Researcher: Which surface of the target, an LGFP repeat-containing protein from Williamsia herbipolensis, does this minibinder cover?

Target sequence: MTVGERTTPDGRGRFAEFEHAHIYWSPTMPRSADGRIHAIPIPHGGLFESWAGDYDFERGPLGYPVWPHLVLPGGGVQAFAGGVLFRQNGSPHGYYVHGLIGDHYAAAGWQDSALGYPTSNEYPWADGRRQDFEHGSLLWTAPTGVTSIDTPTTR

Starting binder: SKKEDKKEFEKLIKELEKNPGSKEIKEKLYRLYEELAEKYKKIGDISFLLYLIHHYFRVIRKIENR

Here is the predicted structure of the unmutated complex.
Amino acid sequence: MTVGERTTPDGRGRFAEFEHAHIYWSPTMPRSADGRIHAIPIPHGGLFESWAGDYDFERGPLGYPVWPHLVLPGGGVQAFAGGVLFRQNGSPHGYYVHGLIGDHYAAAGWQDSALGYPTSNEYPWADGRRQDFEHGSLLWTAPTGVTSIDTPTTR
Amino acid sequence: SKKEDKKEFEKLIKELEKNPGSKEIKEKLYRLYEELAEKYKKIGDISFLLYLIHHYFRVIRKIENR
């Protein structure tokens, strides 16, 4: 442990720093039936650095972690209060899915789908929203909901 | 089976959305979520594990933080 347990900068939770992870205790995560707050590590080596640097720690759009990091083929994933953050091995950045695009991606099987890993966050596109993936994109519009614009060709 | 587990989970999600103040439904959903998440973590079905996590926390945030 390199930094002992402290109150988070937003004042709402606790964290501790260890050699290979930061551990977070979130008061805003839904509690178990017995009211316990779960301690959840965010691993160093890419995912923590992206969450912290790209998304401004617990203060940003992702908020606190809600489930431990999971290792995937070619990368990893961690669920946060505001979305599910994916990072490919070797990438300096992770990208998160949320909302209706996230629902579609979940139903398709996440990174195991034909889309692969996300390569961007959701961004405004025409009269809707768009998110890019290794092998395609998801587009949301109010009339049609979420649809896929895929390119099955990889580089 | 995963098909039956998914159906039961989605049913409770819908019931909670229709009755967001129900502590009984919220507690049932939490218990099922915990059981299924642990089950599919052990099986190694990470895609379905993430599906459960995503939809559970999305509905809980919807009813608590609007």

Modeller: A largely nonpolar patch of the target, where strand residues Leu70, Leu72 and Val77 lie with the loop tryptophans Trp67 and Trp110, bordered by a helix bearing Asp103. The binder's third helix makes most of the contacts, and its second helix adds a few. Structures and outcomes alike are computer predictions, with no laboratory measurement behind them.

Researcher: What happens when the binder gets Ala37→Arg/Leu50→Val?

Modeller: The design ranks far lower. Originally, Ala37 in the second helix rests against the target's Trp67, and Leu50 in the third meets its Leu70, Val77 and Trp110. No reliable pose emerges now, so crowding by arginine and lost reach with valine are only possibilities.

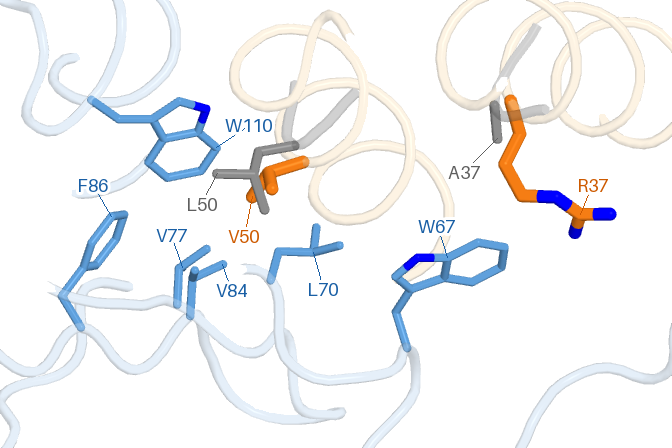
Ala37→Arg/Leu50→Val near the target's Trp67, Leu70 and Trp110, with old side chains gray, new ones orange and target residues blue. The close-ups each come from a single predicted structure, whose polar contacts are dashed; the text follows the consensus of the predictions, so the two can differ.

Researcher: And Tyr30→Ile/Leu50→Ala/Arg58→Ile?

Modeller: Predicted affinity falls steeply, and the binder's placement becomes uncertain. The edits remove the tyrosine that touches the target's Ser32, most of the Leu50 side chain, and the charge that forms a salt bridge with the target's Asp103. Any of these losses could matter.

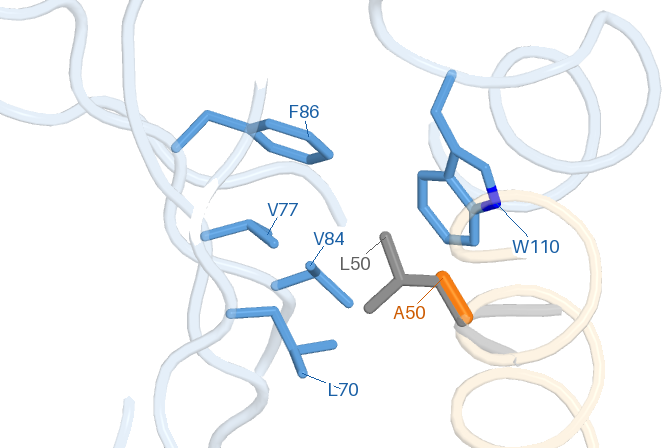
Leu50→Ala, laid onto the earlier pose, near the target's Leu70, Val77 and Trp110.

Researcher: What about Tyr30→Ile/Ala37→Phe?

Modeller: The modelled interface deteriorates sharply. Ile30 only grazes the target's Ala33. Phe37 still meets the target's Trp67, but the binder shifts, and its Tyr33 and Leu49 lose that tryptophan. A ring replacing a methyl group may push those neighbours away.

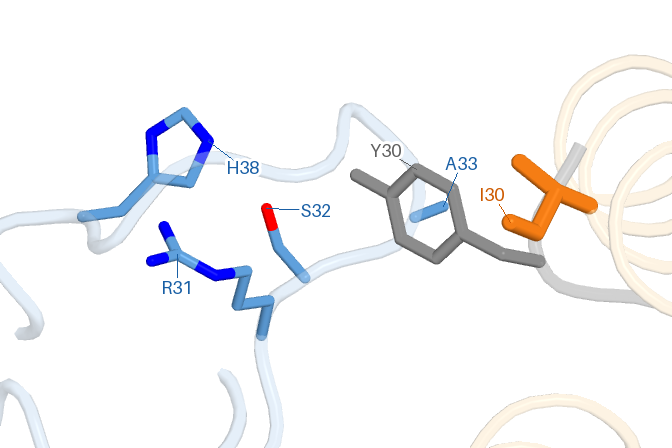
Tyr30→Ile beside the target's Arg31, Ser32 and Ala33.

Researcher: How does Leu50→Tyr/Arg58→Asn fare?

Modeller: It ranks much lower than the start. Tyr50 keeps leucine's partners and adds the target's Ala79 and Val84, but short, neutral Asn58 hardly reaches Gly99 or Asp103, and the salt bridge is gone. Wider contact at one position does not guarantee a better design.

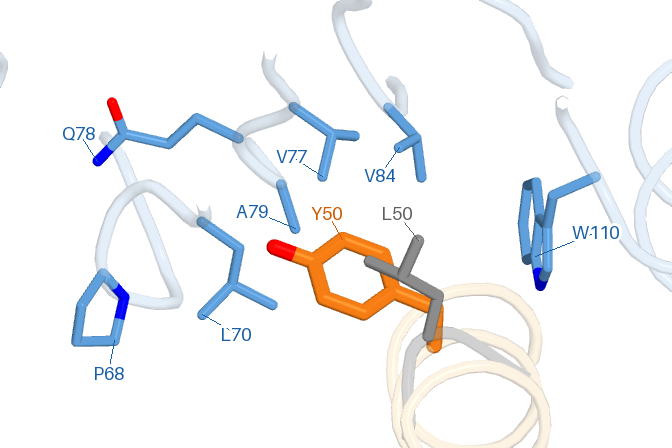
Leu50→Tyr among the target's Leu70, Val77, Ala79, Val84 and Trp110.

Researcher: Suppose the edits are Glu27→Leu/Leu49→Ile/Leu50→Met.

Modeller: That is predicted to destabilize the complex severely. Glu27 scarcely touches the target to begin with, whereas Leu49 lies against its Trp67 and Leu70. Both leucine replacements stay nonpolar, so shape may matter here, though there is no trustworthy pose to inspect.

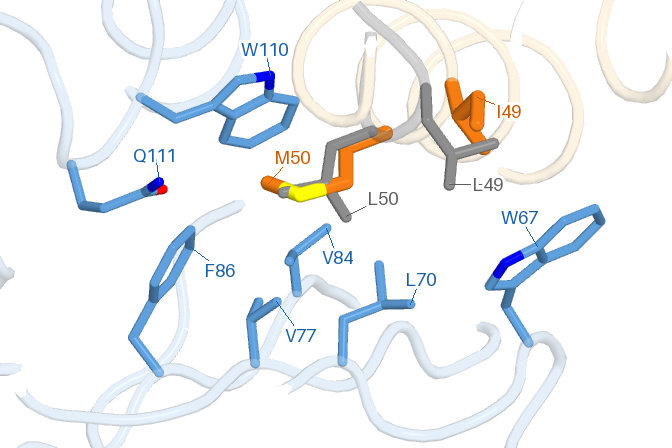
Leu49→Ile/Leu50→Met near the target's Trp67, Leu70, Val77 and Trp110.

Researcher: What does Glu10→Asp/Tyr30→Glu/Glu34→Asp do?

Modeller: Predicted affinity rises, and this becomes the running best, with all three edits carried forward. Position 10, in the first helix, makes no lasting target contact either way. Glu30 gives up tyrosine's contact with the target's Ser32, and position 34 goes from brushing Ser32 to brushing Arg31. The binder's Ile46 gains the target's Leu70, while its Tyr33 loses Trp67. Extra negative charge near Arg31 might help, but the contacts don't clearly explain the gain.

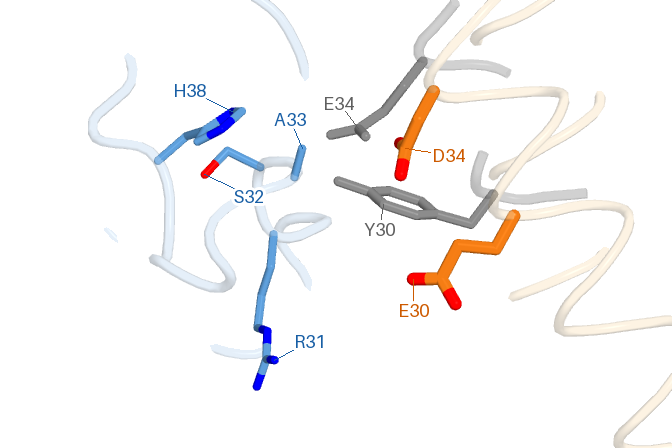
Tyr30→Glu/Glu34→Asp beside the target's Arg31, Ser32 and Ala33.

Researcher: From there, what about Ile53→Ala/Phe57→Ala/Arg61→Gln?

Modeller: Predicted affinity is far lower. Along the third helix, Ala53 still touches the target's Trp67, Ala57 keeps Val66 but loses Pro30, and Gln61 stays against Ala81 without arginine's hydrogen bond to its backbone. The smaller side chains probably bury less surface.

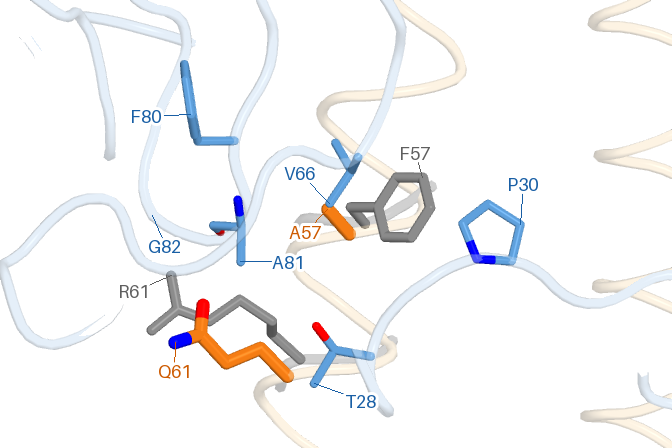
Phe57→Ala/Arg61→Gln near the target's Pro30, Val66 and Ala81.

Researcher: And Leu50→Tyr/Phe57→Tyr?

Modeller: This design ranks far below the running best and has no dependable pose. Both positions normally face nonpolar groups, with Phe57 against the target's Pro30 and Val66. Burying a hydroxyl without a hydrogen-bond partner is costly, which could apply at either.

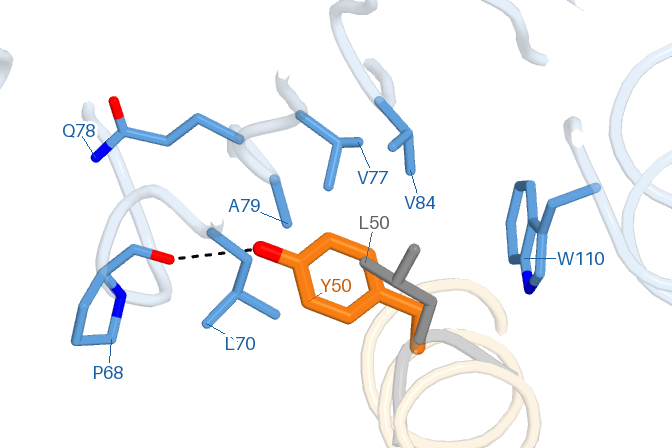
Leu50→Tyr near the target's Leu70, Val77, Ala79 and Trp110.

Researcher: What comes of Tyr51→Phe/Ile53→Val?

Modeller: The modelled interface deteriorates greatly. Tyr51 sits against the target's Ala106, whereas Phe51 only skims Ala106 and Trp110. Val53 keeps isoleucine's contact with Trp67, and the binder's His55 loses the target's Asp103. These modest changes don't readily explain so large a drop.

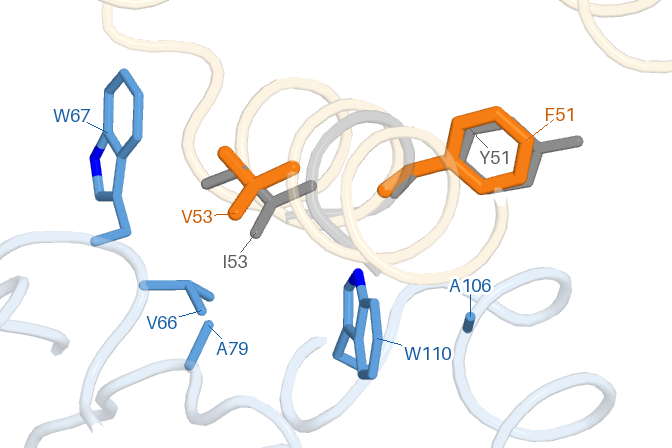
Tyr51→Phe/Ile53→Val near the target's Trp67, Ala106 and Trp110.

Researcher: How about Ala37→Thr/Leu50→Phe?

Modeller: Predicted affinity falls a long way, and no convincing placement is found. Threonine adds a branch where alanine meets the target's Trp67, and phenylalanine puts a rigid ring where leucine fits among Leu70, Val77 and Trp110. Either could crowd the interface.

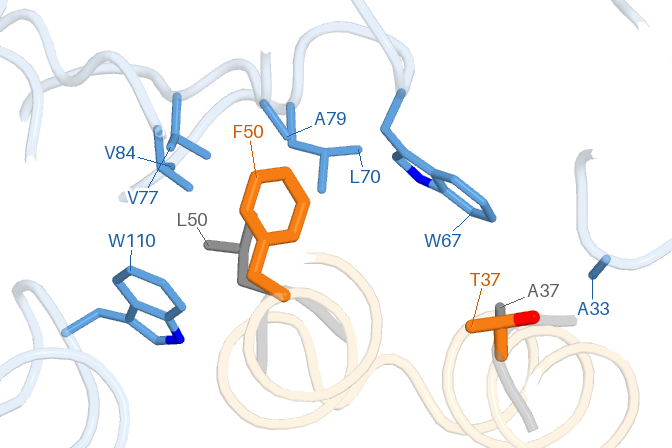
Ala37→Thr/Leu50→Phe near the target's Trp67, Leu70, Val77 and Trp110.

Researcher: What is the effect of Glu17→Ser/His54→Tyr/Arg66→Gln?

Modeller: Predicted affinity is about the same, so the edits are not kept. Binder positions 17 and 66 have no persistent target contact before or after. His54, in the third helix, touches the target's Trp110 and hydrogen-bonds to Asp103. Tyr54 keeps both, reaches Val84, Gly102 and Ala106, and bonds to the Gly99 backbone. The binder's His55 loses Asp103, though, and the broader contact brings no net gain.

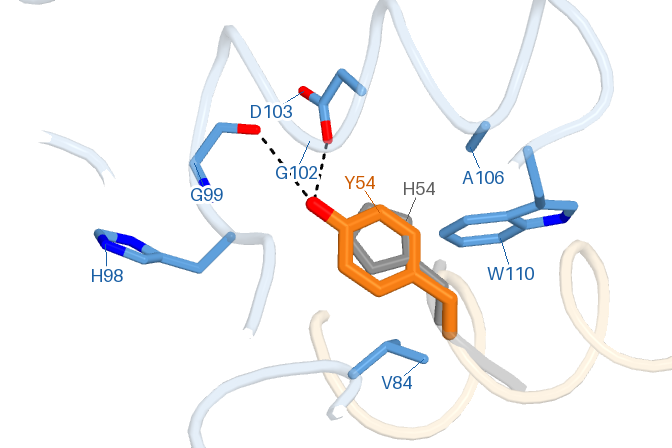
His54→Tyr among the target's Val84, Gly99, Asp103, Ala106 and Trp110.

Researcher: And Leu49→Tyr/Ile53→Val?

Modeller: The pair is predicted to destabilize the complex strongly. Tyr49 adds a hydrogen bond to the target's Trp67 and a contact with Leu70, and Val53 still touches Trp67. But the binder moves, parting its Ala37 from Trp67 and its Phe57 from the target's Val66. The new bond may come at the expense of the surrounding fit.

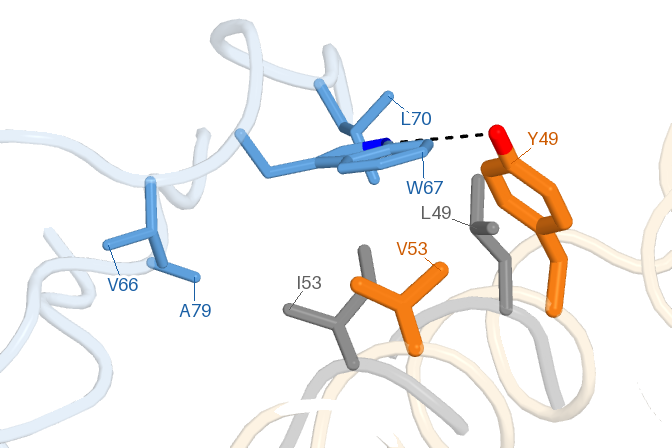
Leu49→Tyr/Ile53→Val beside the target's Val66, Trp67 and Leu70.

Researcher: Where does Ile46→Arg/His54→Tyr/Tyr56→Gln land?

Modeller: It ranks lower. Tyr54 makes the same broad contacts as before, and Gln56 loses tyrosine's faint touch on the target's Pro30. Arg46 keeps the target's Leu72 and hydrogen-bonds to the Val71 backbone, but gives up Leu70. The binder's Leu50 also loses Leu70, and its Ala37 loses Trp67. A charged side chain may suit this nonpolar strand poorly, though its effect isn't isolated.

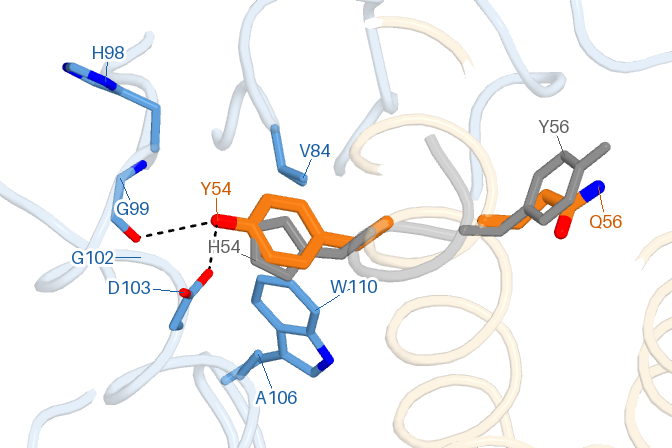
His54→Tyr/Tyr56→Gln, with the target's Val84, Gly99, Asp103 and Trp110 drawn.

Researcher: What about Lys41→Phe/His54→Tyr?

Modeller: The modelled interface improves, and both edits enter the running best. In the second helix, Lys41 only brushes the target's Trp67, and Phe41 only brushes Leu70. Tyr54 again spreads across the target's Val84, Gly102, Asp103, Ala106 and Trp110, now hydrogen-bonding to the backbones of both Gly99 and Asp103 as well as the Asp103 side chain. A ring tipped with a hydroxyl suits that mixed surface, but the same edit appears in designs that make no gain, so it can't take sole credit.

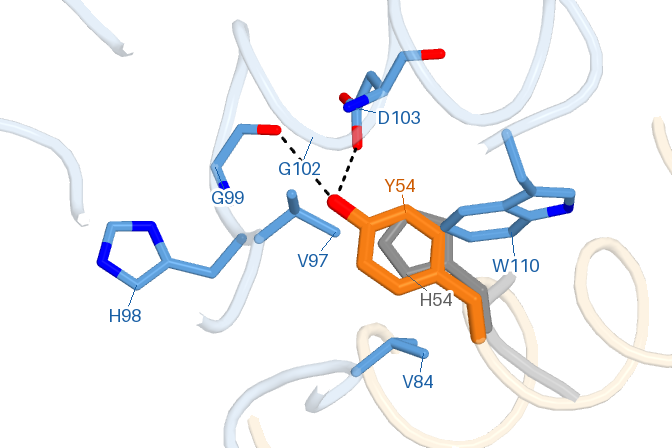
His54→Tyr among the target's Val84, Gly99, Gly102, Asp103 and Trp110.

Researcher: Building on that, what does Leu50→Val/Tyr54→Leu/Arg61→Glu give?

Modeller: Much lower predicted affinity, with no well-defined pose. Valine shortens the reach toward the target's Leu70, Val77 and Trp110, leucine cannot make tyrosine's hydrogen bonds, and glutamate reverses the charge beside the target's Ala81. Their shares of the loss can't be separated.

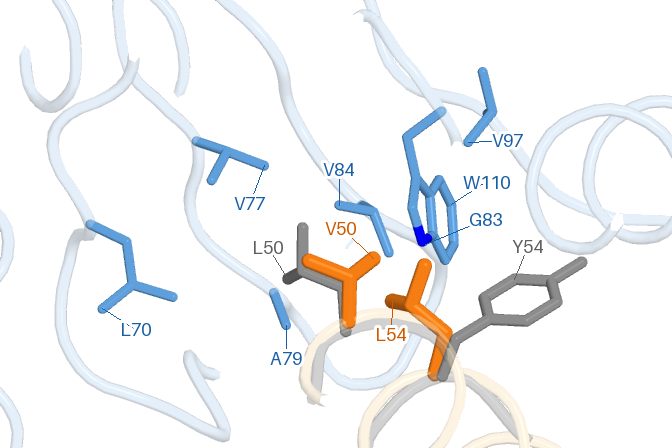
Leu50→Val/Tyr54→Leu, laid onto the earlier pose, near the target's Val77, Val84 and Trp110.

Researcher: And Leu50→Lys/Ile53→Leu?

Modeller: The design ranks far lower, and its placement is again unresolved. Lysine brings a charge to the nonpolar site that Leu50 fills, and leucine changes the branching of the side chain against the target's Trp67. Burying the charge would plausibly be costly, but both edits may contribute.

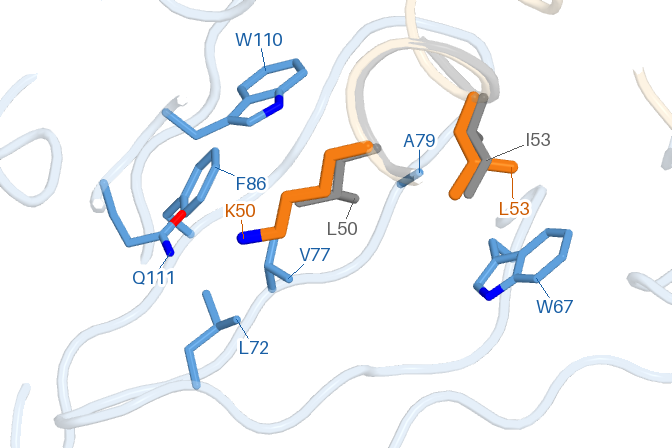
Leu50→Lys/Ile53→Leu, laid onto the earlier pose, near the target's Trp67, Val77 and Trp110.

Researcher: How does Ser47→Lys/Ile60→Met compare?

Modeller: It ranks about level with the running best, which stays in place. Lys47 retains serine's backbone hydrogen bond to the target's Trp110, lies along Gly109, Trp110 and Asp112, and forms a salt bridge with Asp112. Position 60 has no stable target contact with either side chain, and the binder's Tyr51 loses the target's Ala106. Water may compete with the new salt bridge, limiting its value.

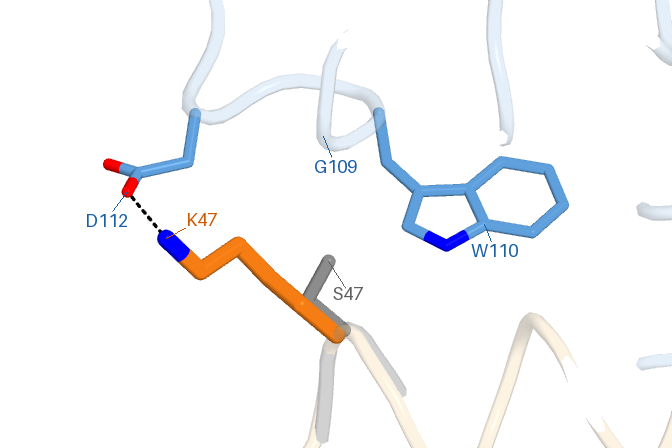
Ser47→Lys beside the target's Gly109, Trp110 and Asp112.

Researcher: Which design is best overall?

Modeller: The one carrying Glu10→Asp/Tyr30→Glu/Glu34→Asp/Lys41→Phe/His54→Tyr. It ranks higher than the start, and its interface is predicted with confidence.

Final binder: SKKEDKKEFDKLIKELEKNPGSKEIKEKLERLYDELAEKYFKIGDISFLLYLIYHYFRVIRKIENR

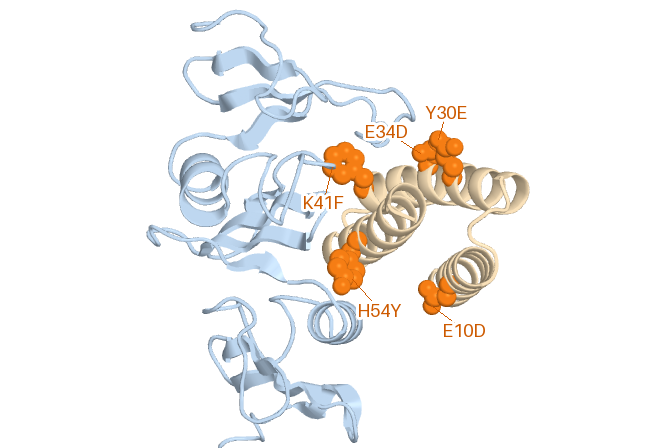
The whole final complex, with the target pale blue, the binder pale orange and side chains that differ from the start as orange spheres.

Researcher: So what does this target want from a binder?

Modeller: The predictions favor a closely fitted, mostly nonpolar face on the third helix. Leu50 sits among the target's Leu70, Val77 and Trp110, and every design replacing it ranks far lower, whether with something smaller, aromatic, flexible or charged. The target's Trp67 is best served by a small Ala37 alongside aliphatic Leu49 and Ile53. The binder's Ile46 covers the target's Leu72, Tyr51 meets Ala106, and Phe57 covers Val66.

Polar groups belong where they find partners. The favored design has Tyr54 hydrogen-bonding to the target's Gly99 and Asp103, His55 against Asp103, Arg61 beside Ala81, and the backbone of position 47 bonded to Trp110. It also keeps Arg58, and has acidic residues at 30 and 34 and phenylalanine at 41, all three making little or no direct contact.

The predictions argue against enlarging position 37, reshaping or shrinking the nonpolar contacts, putting charge among them, and treating an extra hydrogen bond or salt bridge as a sure gain. Since every design combines edits, these preferences for individual positions remain inferences.